# Shaping a nanobody against a DUF3887 domain

The target is a DUF3887 domain-containing protein from an unclassified member of the Alcaligenaceae, and the sequence used may be just one domain of it.

Target sequence: MTSSKSPALSLYRPSHMLYRLFGCLVLLAAFATAPMAQTGGTADQPIVQDLLESIAQNDYPRFISQGTPAFAEVGEPQFTQVANTVSPRLQQGYTVQYLGNLQQQGLDISVWKVSFADQGDDLLATLNVREGRVGGFFLR

The site is mostly helical. It includes nonpolar residues (target Y60, I64, P69, A70 and A72) and the acidic E73 and E76, with T68 in a loop and R130 and R133 on strands. The binder is a 113-residue nanobody.

Starting sequence: DVQLQASGGGSVQAGGSLRLSCVASQNISRFYAMGWYRQVPGSQRERVALISGKMAEYAGSVEGRFTISRDNAKNSIYLQMNNLKPEDSAVYYCRAIGKKTYWGQGTQVTVSS

Co-folded model of the target and the binder:
Amino acid sequence: MTSSKSPALSLYRPSHMLYRLFGCLVLLAAFATAPMAQTGGTADQPIVQDLLESIAQNDYPRFISQGTPAFAEVGEPQFTQVANTVSPRLQQGYTVQYLGNLQQQGLDISVWKVSFADQGDDLLATLNVREGRVGGFFLR
Amino acid sequence: DVQLQASGGGSVQAGGSLRLSCVASQNISRFYAMGWYRQVPGSQRERVALISGKMAEYAGSVEGRFTISRDNAKNSIYLQMNNLKPEDSAVYYCRAIGKKTYWGQGTQVTVSS
Repeated sequence: MTSSKSPALSLYRPSHMLYRLFGCLVLLAAFATAPMAQTGGTADQPIVQDLLESIAQNDYPRFISQGTPAFAEVGEPQFTQVANTVSPRLQQGYTVQYLGNLQQQGLDISVWKVSFADQGDDLLATLNVREGRVGGFFLR
Repeated sequence: DVQLQASGGGSVQAGGSLRLSCVASQNISRFYAMGWYRQVPGSQRERVALISGKMAEYAGSVEGRFTISRDNAKNSIYLQMNNLKPEDSAVYYCRAIGKKTYWGQGTQVTVSS
């Protein structure tokens, strides 16, 4: 019974508006040809940090507060299970390192290495952001 | 605890419309999200539409035909289903996602060719 947690790609459409530096000034602003500002890169780091802190504090409301409607399908019991597993390690200290971006099914996914102060195994985190909201976050 | 009462199902011809309602026994502003799922016998429930605040998301098979909405004053969400197709036939369940997940009893939608 896990297929229902996949975010529906079908509703998300890129905005047609190019992200512009305020064009009241002279041109020479390069026209970025993408119709929507890309998510990903190190710009996602504050979001990744907030999500990891929510897990570290076992704070489900905070975890889903910036999510899309589908992100809330994670459910608190499932979240708590993950938090019980990794919260002790997160609370001892961790760092995140940006590894790159993926394109999958129209989603722009940032990829992060989570390293722990306990010097145990690293985790992989992936994040996609849609319309300013968290569409998916996974730890592996 | 929280009860969800779904209604508005029925039989219609293909191309027709139905409007489903789901009334919660508590203030719906306390839920993180609410939505509609459907189930055909022998299959898993599948997501149809979800709403959180003013943001709505739809399954690809219903996008452009179905519209979810909420009315906080009536503690209700609605699903307007237009241009119904036989494959839309199912039991429709409303769901509220809060600290726990809550399900309504379901309402049957039957679309004949």

Residues are numbered sequentially along each chain, not by an antibody scheme. All structures and changes in binding here are computed predictions, not measurements.

At the start, the binder's framework residues Y37 and R47 and its CDR3 residue R95 converge on target E73, while CDR2 lies over target P69. Each candidate adds one mutation to the baseline, the best design so far.

## CDR1 and CDR2 along the helical face

Y32K replaces a CDR1 tyrosine that rests against target Y60 and I64. Predicted affinity declines from the baseline. The complex has no reliable placement, so new contacts cannot be read, but a flexible, charged chain is plausibly a poor substitute for a ring on this nonpolar patch.

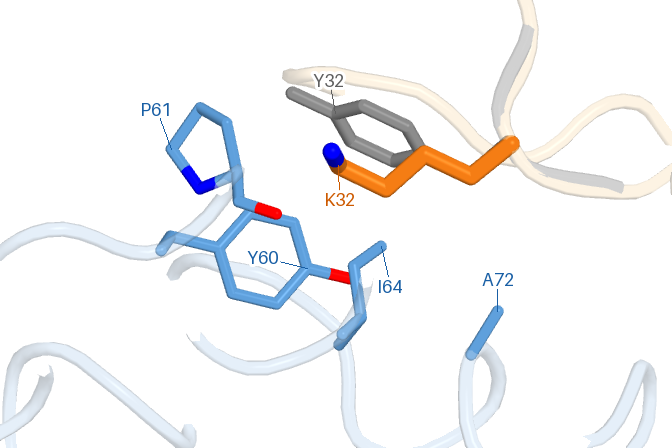
Y32K near target Y60 and I64, with the old side chain gray, the new one orange and target residues blue. Here and below, any dashes link polar atoms that lie close in one sampled model; the description keeps to bonds found in a majority of the models.

S52Q lengthens a CDR2 serine that touches target P69. The variant is expected to be less able to bind. Its position on the target is also uncertain; glutamine may be too long for the space.

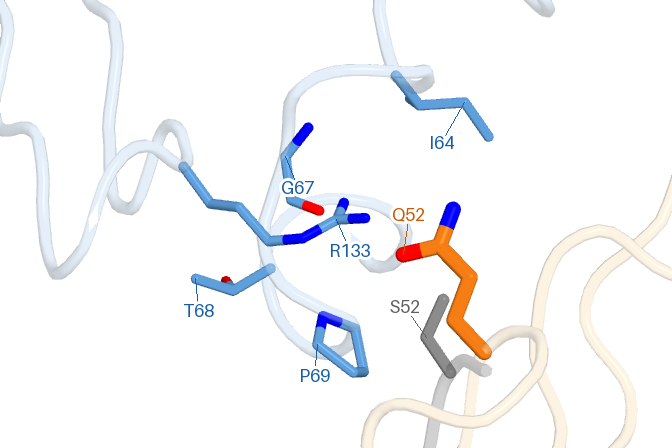
S52Q beside target G67, T68 and P69.

Y58I changes a CDR2 tyrosine with no lasting target contact. The prediction is no real difference. The binder shifts, but isoleucine makes no stable contact either, as expected of a position outside the interface.

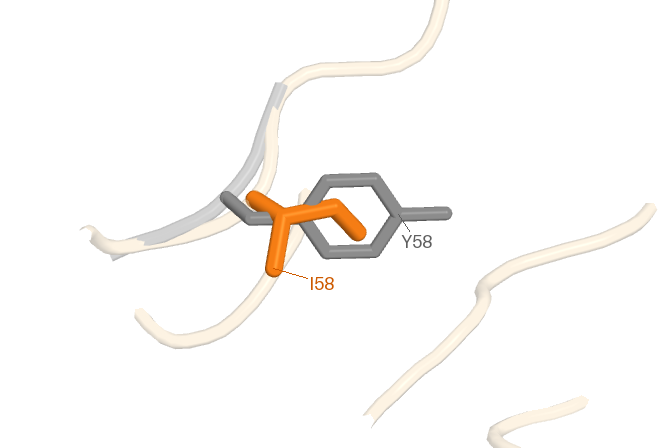
Y58I, with no target residue near enough to be drawn.

M55F puts a ring in place of a CDR2 methionine lying against target T68, P69, E131 and R133. With this mutation, modelled affinity is roughly preserved. Phenylalanine keeps only the R133 contact, but as the binder moves, its Y32 hydrogen-bonds to target E76 and its R47 reaches target A70. These gains may offset the losses.

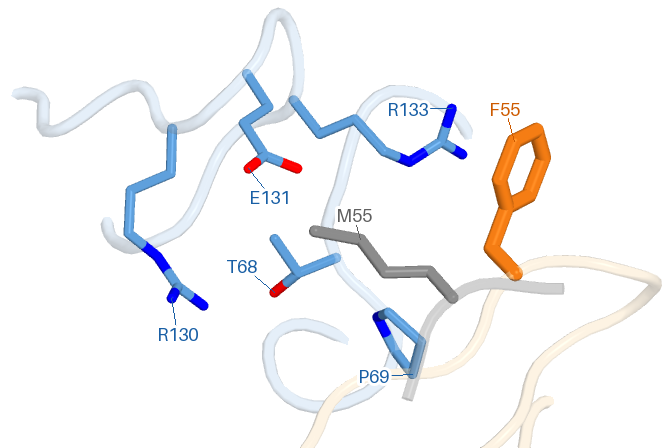
M55F among target T68, P69, E131 and R133.

Y32I tries a branched aliphatic side chain where tyrosine meets target Y60 and I64. Predicted affinity falls below the baseline. No dependable binding arrangement emerges, which suggests that hydrophobicity alone is not enough here.

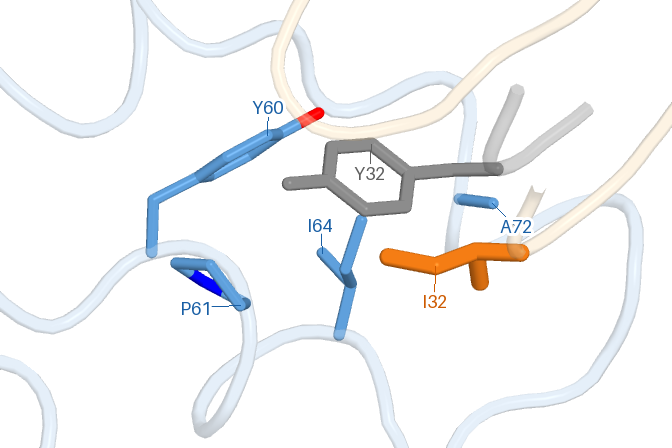
Y32I near target Y60, I64 and A72.

Y32F removes only the hydroxyl from that tyrosine beside target Y60 and I64. The model expects a weaker binder. The ring now meets target I64, S65 and A72 but not Y60, and in the shifted complex binder I97 loses target E73. The hydroxyl may help position the ring, although it has no hydrogen bond to the target in the baseline.

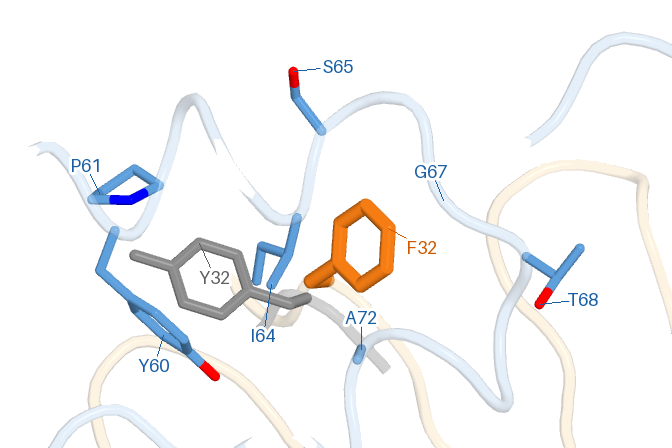
Y32F among target Y60, I64, S65 and A72.

A33S adds a hydroxyl to a CDR1 alanine that only grazes target P69 and A72. The computed verdict is little change. Serine contacts P69 and hydrogen-bonds to its backbone, while the binder shifts and its L50 loses target E73. A new hydrogen bond often just replaces one to water, which may be why nothing is gained.

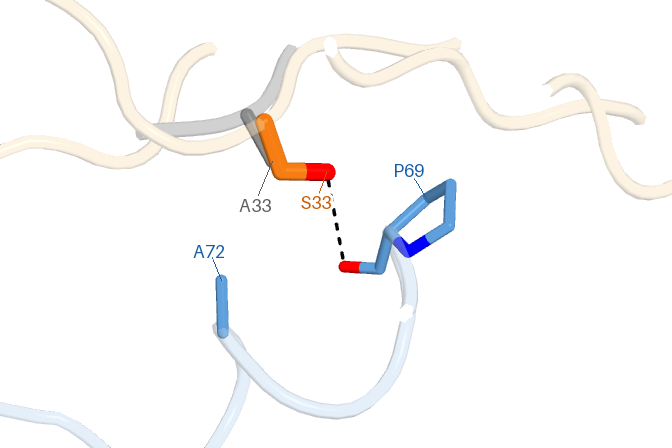
A33S beside target P69 and A72.

## CDR2 and its neighbours around target A70

A59F enlarges a CDR2 alanine that has no consistent contact with the target. With this mutation, predicted affinity climbs. The binder adjusts and the ring settles on target A70, probably burying nonpolar surface that alanine cannot reach. A59F joins the baseline.

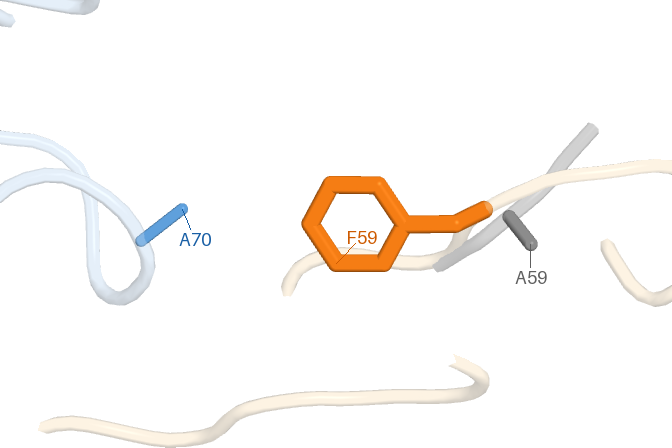
A59F beside target A70.

F59L swaps the ring resting on target A70 for leucine. Predicted affinity drops relative to the new baseline. Leucine, like alanine, fails to hold a target contact, supporting the idea that this position needs the ring's reach. F59 stays.

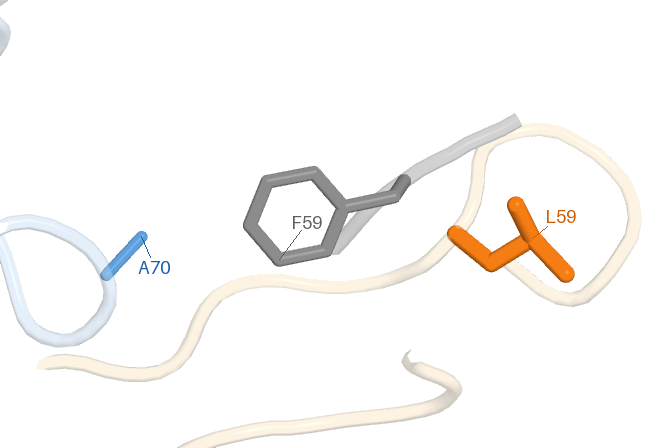
F59L beside target A70.

E57D shortens a CDR2 glutamate that lies against target T68 and P69 and hydrogen-bonds to the backbone of A70. The variant is expected to bind about as well. Aspartate keeps P69 and the hydrogen bond and forms a salt bridge with target R130, but gives up T68, and binder R47 loses its packing on target E73. The exchange appears even.

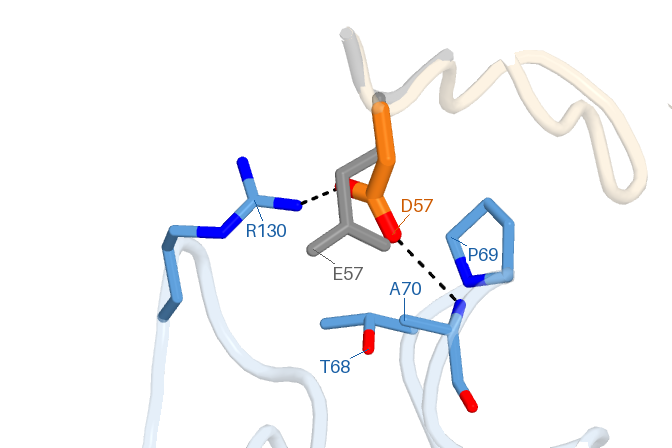
E57D among target T68, P69, A70 and R130.

E57L places a nonpolar side chain where glutamate meets target T68, P69 and the A70 backbone. The prediction is much weaker binding. Leucine touches P69 and A70, but its side chain cannot hydrogen-bond, and binder F59 comes off A70. Covering a backbone polar group without giving it a partner is probably costly.

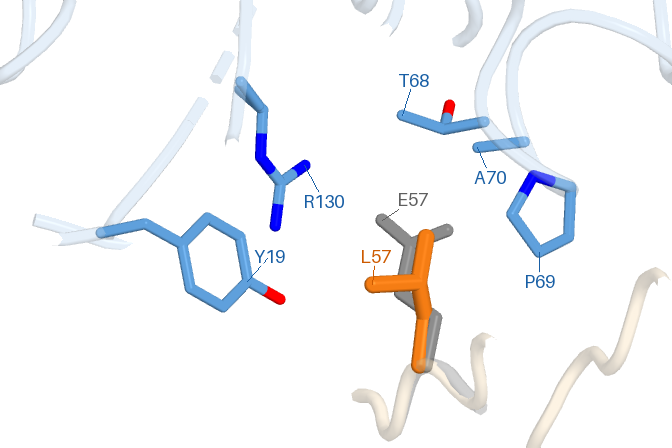
E57L among target T68, P69, A70 and R130.

A33I adds bulk to the CDR1 alanine that brushes target P69 and A72. Modelled affinity holds about level. Isoleucine contacts P69, A72 and E73, but binder M55 loses target T68 and binder I97 loses A72. Packing seems to be redistributed with no net benefit.

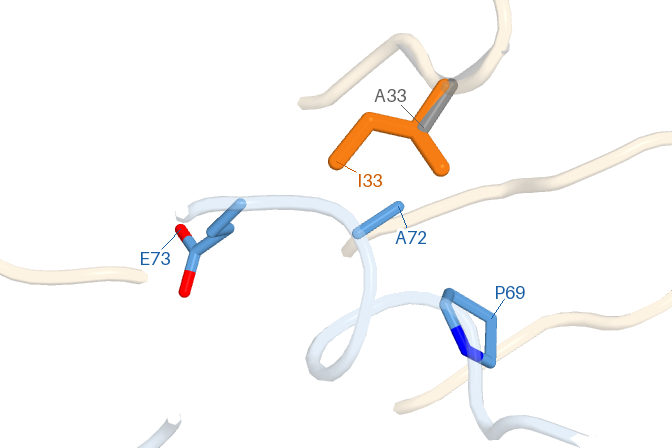
A33I beside target P69, A72 and E73.

E57M offers a flexible, uncharged chain in place of the glutamate on target T68, P69 and the A70 backbone. Predicted affinity declines. Like leucine, methionine touches P69 and A70 without the hydrogen bond, and binder F59 again loses A70. Flexibility may soften the penalty, but of the residues tried here, only the carboxylates keep both interactions.

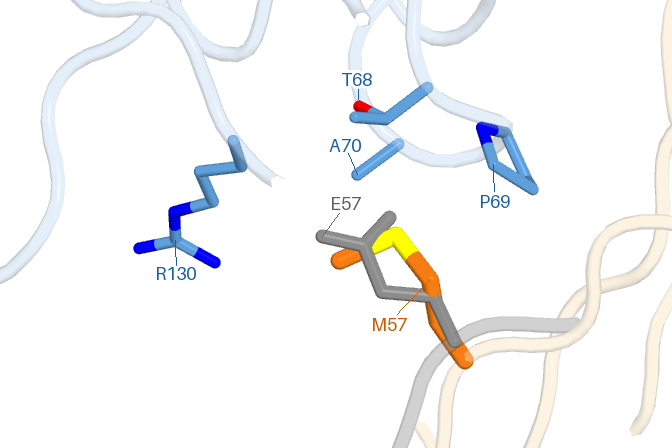
E57M among target T68, P69, A70 and R130.

## CDR2 over target P69

L50F enlarges a CDR2 leucine that covers target P69 and A70. The variant is expected to be about as able to bind. The ring keeps both contacts and extends to target E73, while binder M55 loses target T68. The position apparently accommodates extra bulk without profiting from it.

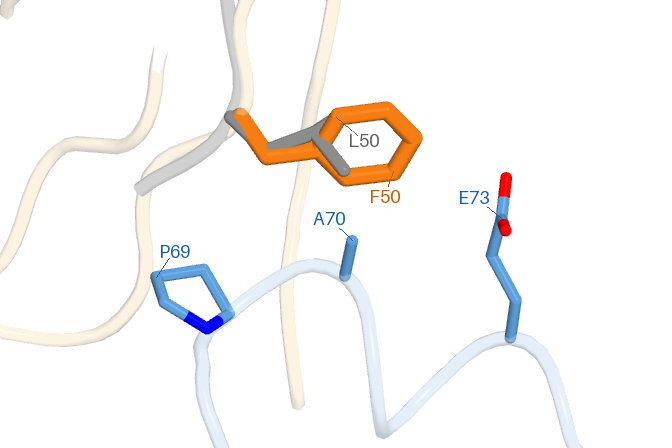
L50F over target P69, A70 and E73.

S52N puts a short amide in place of the serine touching target P69. The computed verdict is stronger binding. Asparagine keeps P69 and hydrogen-bonds to the backbone of target G67. The binder also shifts, bringing its K54 against target R133 despite their shared positive charge. Asparagine may have just the reach needed, where glutamine, one carbon longer, has too much. S52N is carried forward with A59F.

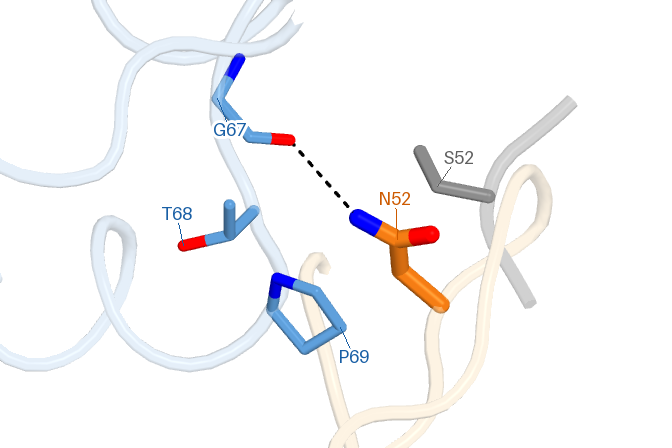
S52N beside target G67, T68 and P69.

I51T makes a CDR2 isoleucine smaller and more polar at a position that only skims target P69. With this mutation, predicted affinity is essentially preserved. Threonine is equally marginal to the interface, so the target probably senses little of the change.

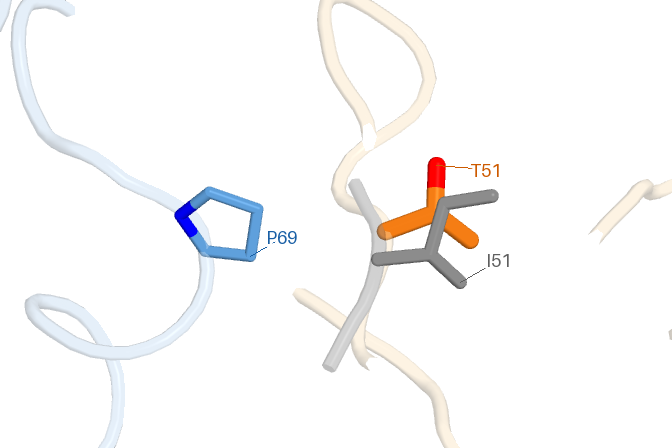
I51T near target P69.

E57D is tried on the updated baseline, where glutamate has a salt bridge to target R130 as well as its T68, P69 and A70 contacts. Predicted affinity shows no clear departure. Aspartate keeps all but T68, and with a shift, binder L50 reaches target E73 and binder M55 reaches target E131. Either carboxylate seems to serve, and E57 stays.

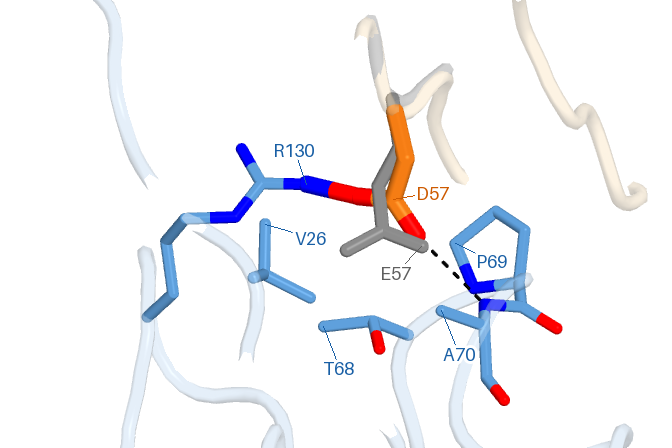
E57D on the updated baseline, among target T68, P69, A70 and R130.

L50I moves the branch point of the leucine covering target P69 and A70. The model expects a stronger binder. Isoleucine adds target E73, but so does phenylalanine without benefit, so that contact alone is an unlikely explanation.

The binder also resettles and gains three hydrogen bonds: its Y32 to target E76, its K54 to the backbone of target S65, and its E57 to target T68. In exchange, binder N52 loses its bond to target G67, and binder A33 and K54 no longer pack against target P69 and R133, respectively. The benefit probably comes from this overall change in fit, and L50I is kept.

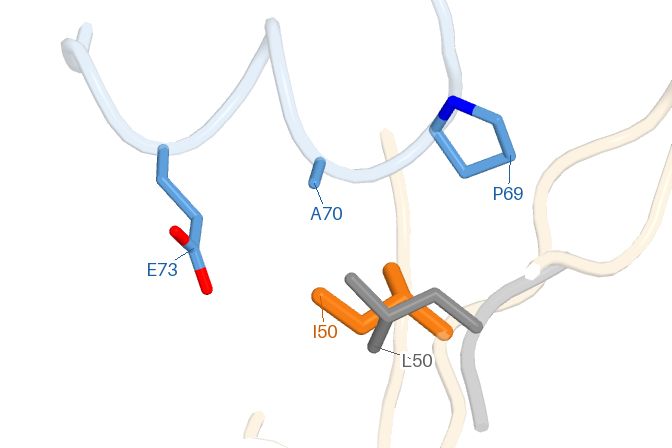
L50I over target P69, A70 and E73.

## The interface as a whole

The best design combines L50I, S52N and A59F. Its interface is modelled with confidence, and it is predicted to bind far better than the starting nanobody.

Final sequence: DVQLQASGGGSVQAGGSLRLSCVASQNISRFYAMGWYRQVPGSQRERVAIINGKMAEYFGSVEGRFTISRDNAKNSIYLQMNNLKPEDSAVYYCRAIGKKTYWGQGTQVTVSS

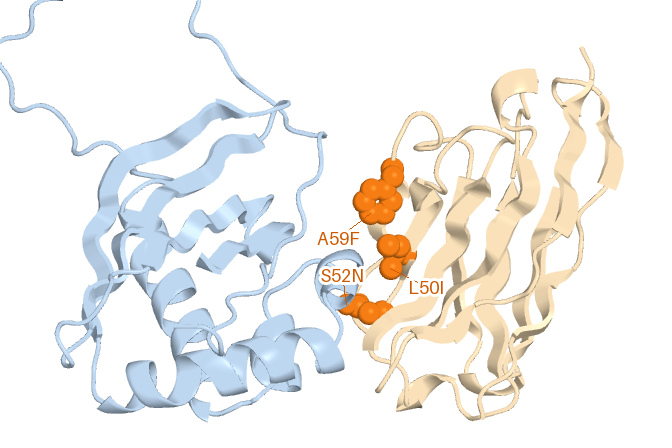
The whole final complex, with the target pale blue, the binder pale orange and side chains that differ from the start as orange spheres.

On the acidic side of the site, the predictions favor a design with positive and hydrogen-bonding partners. Binder R47 and R95 form salt bridges with target E73, Y37 hydrogen-bonds to it, and I97 lies against it and target A72. Binder K99 pairs with target E76. None of these positions is mutated, so their importance is inferred from contacts alone.

Elsewhere, the predictions favor tyrosine at binder position 32 for target Y60, I64 and E76; isoleucine at 50 and asparagine at 52 over target P69; and phenylalanine at 59 to reach target A70. Binder position 57 wants a carboxylate, which can engage both the target A70 backbone and R130. Binder positions 33, 51, 55 and 58 tolerate the substitutions tried without a predicted gain.

The predictions argue against lysine, isoleucine or even phenylalanine at binder position 32, glutamine at 52, smaller side chains at 59, and above all a nonpolar residue at 57.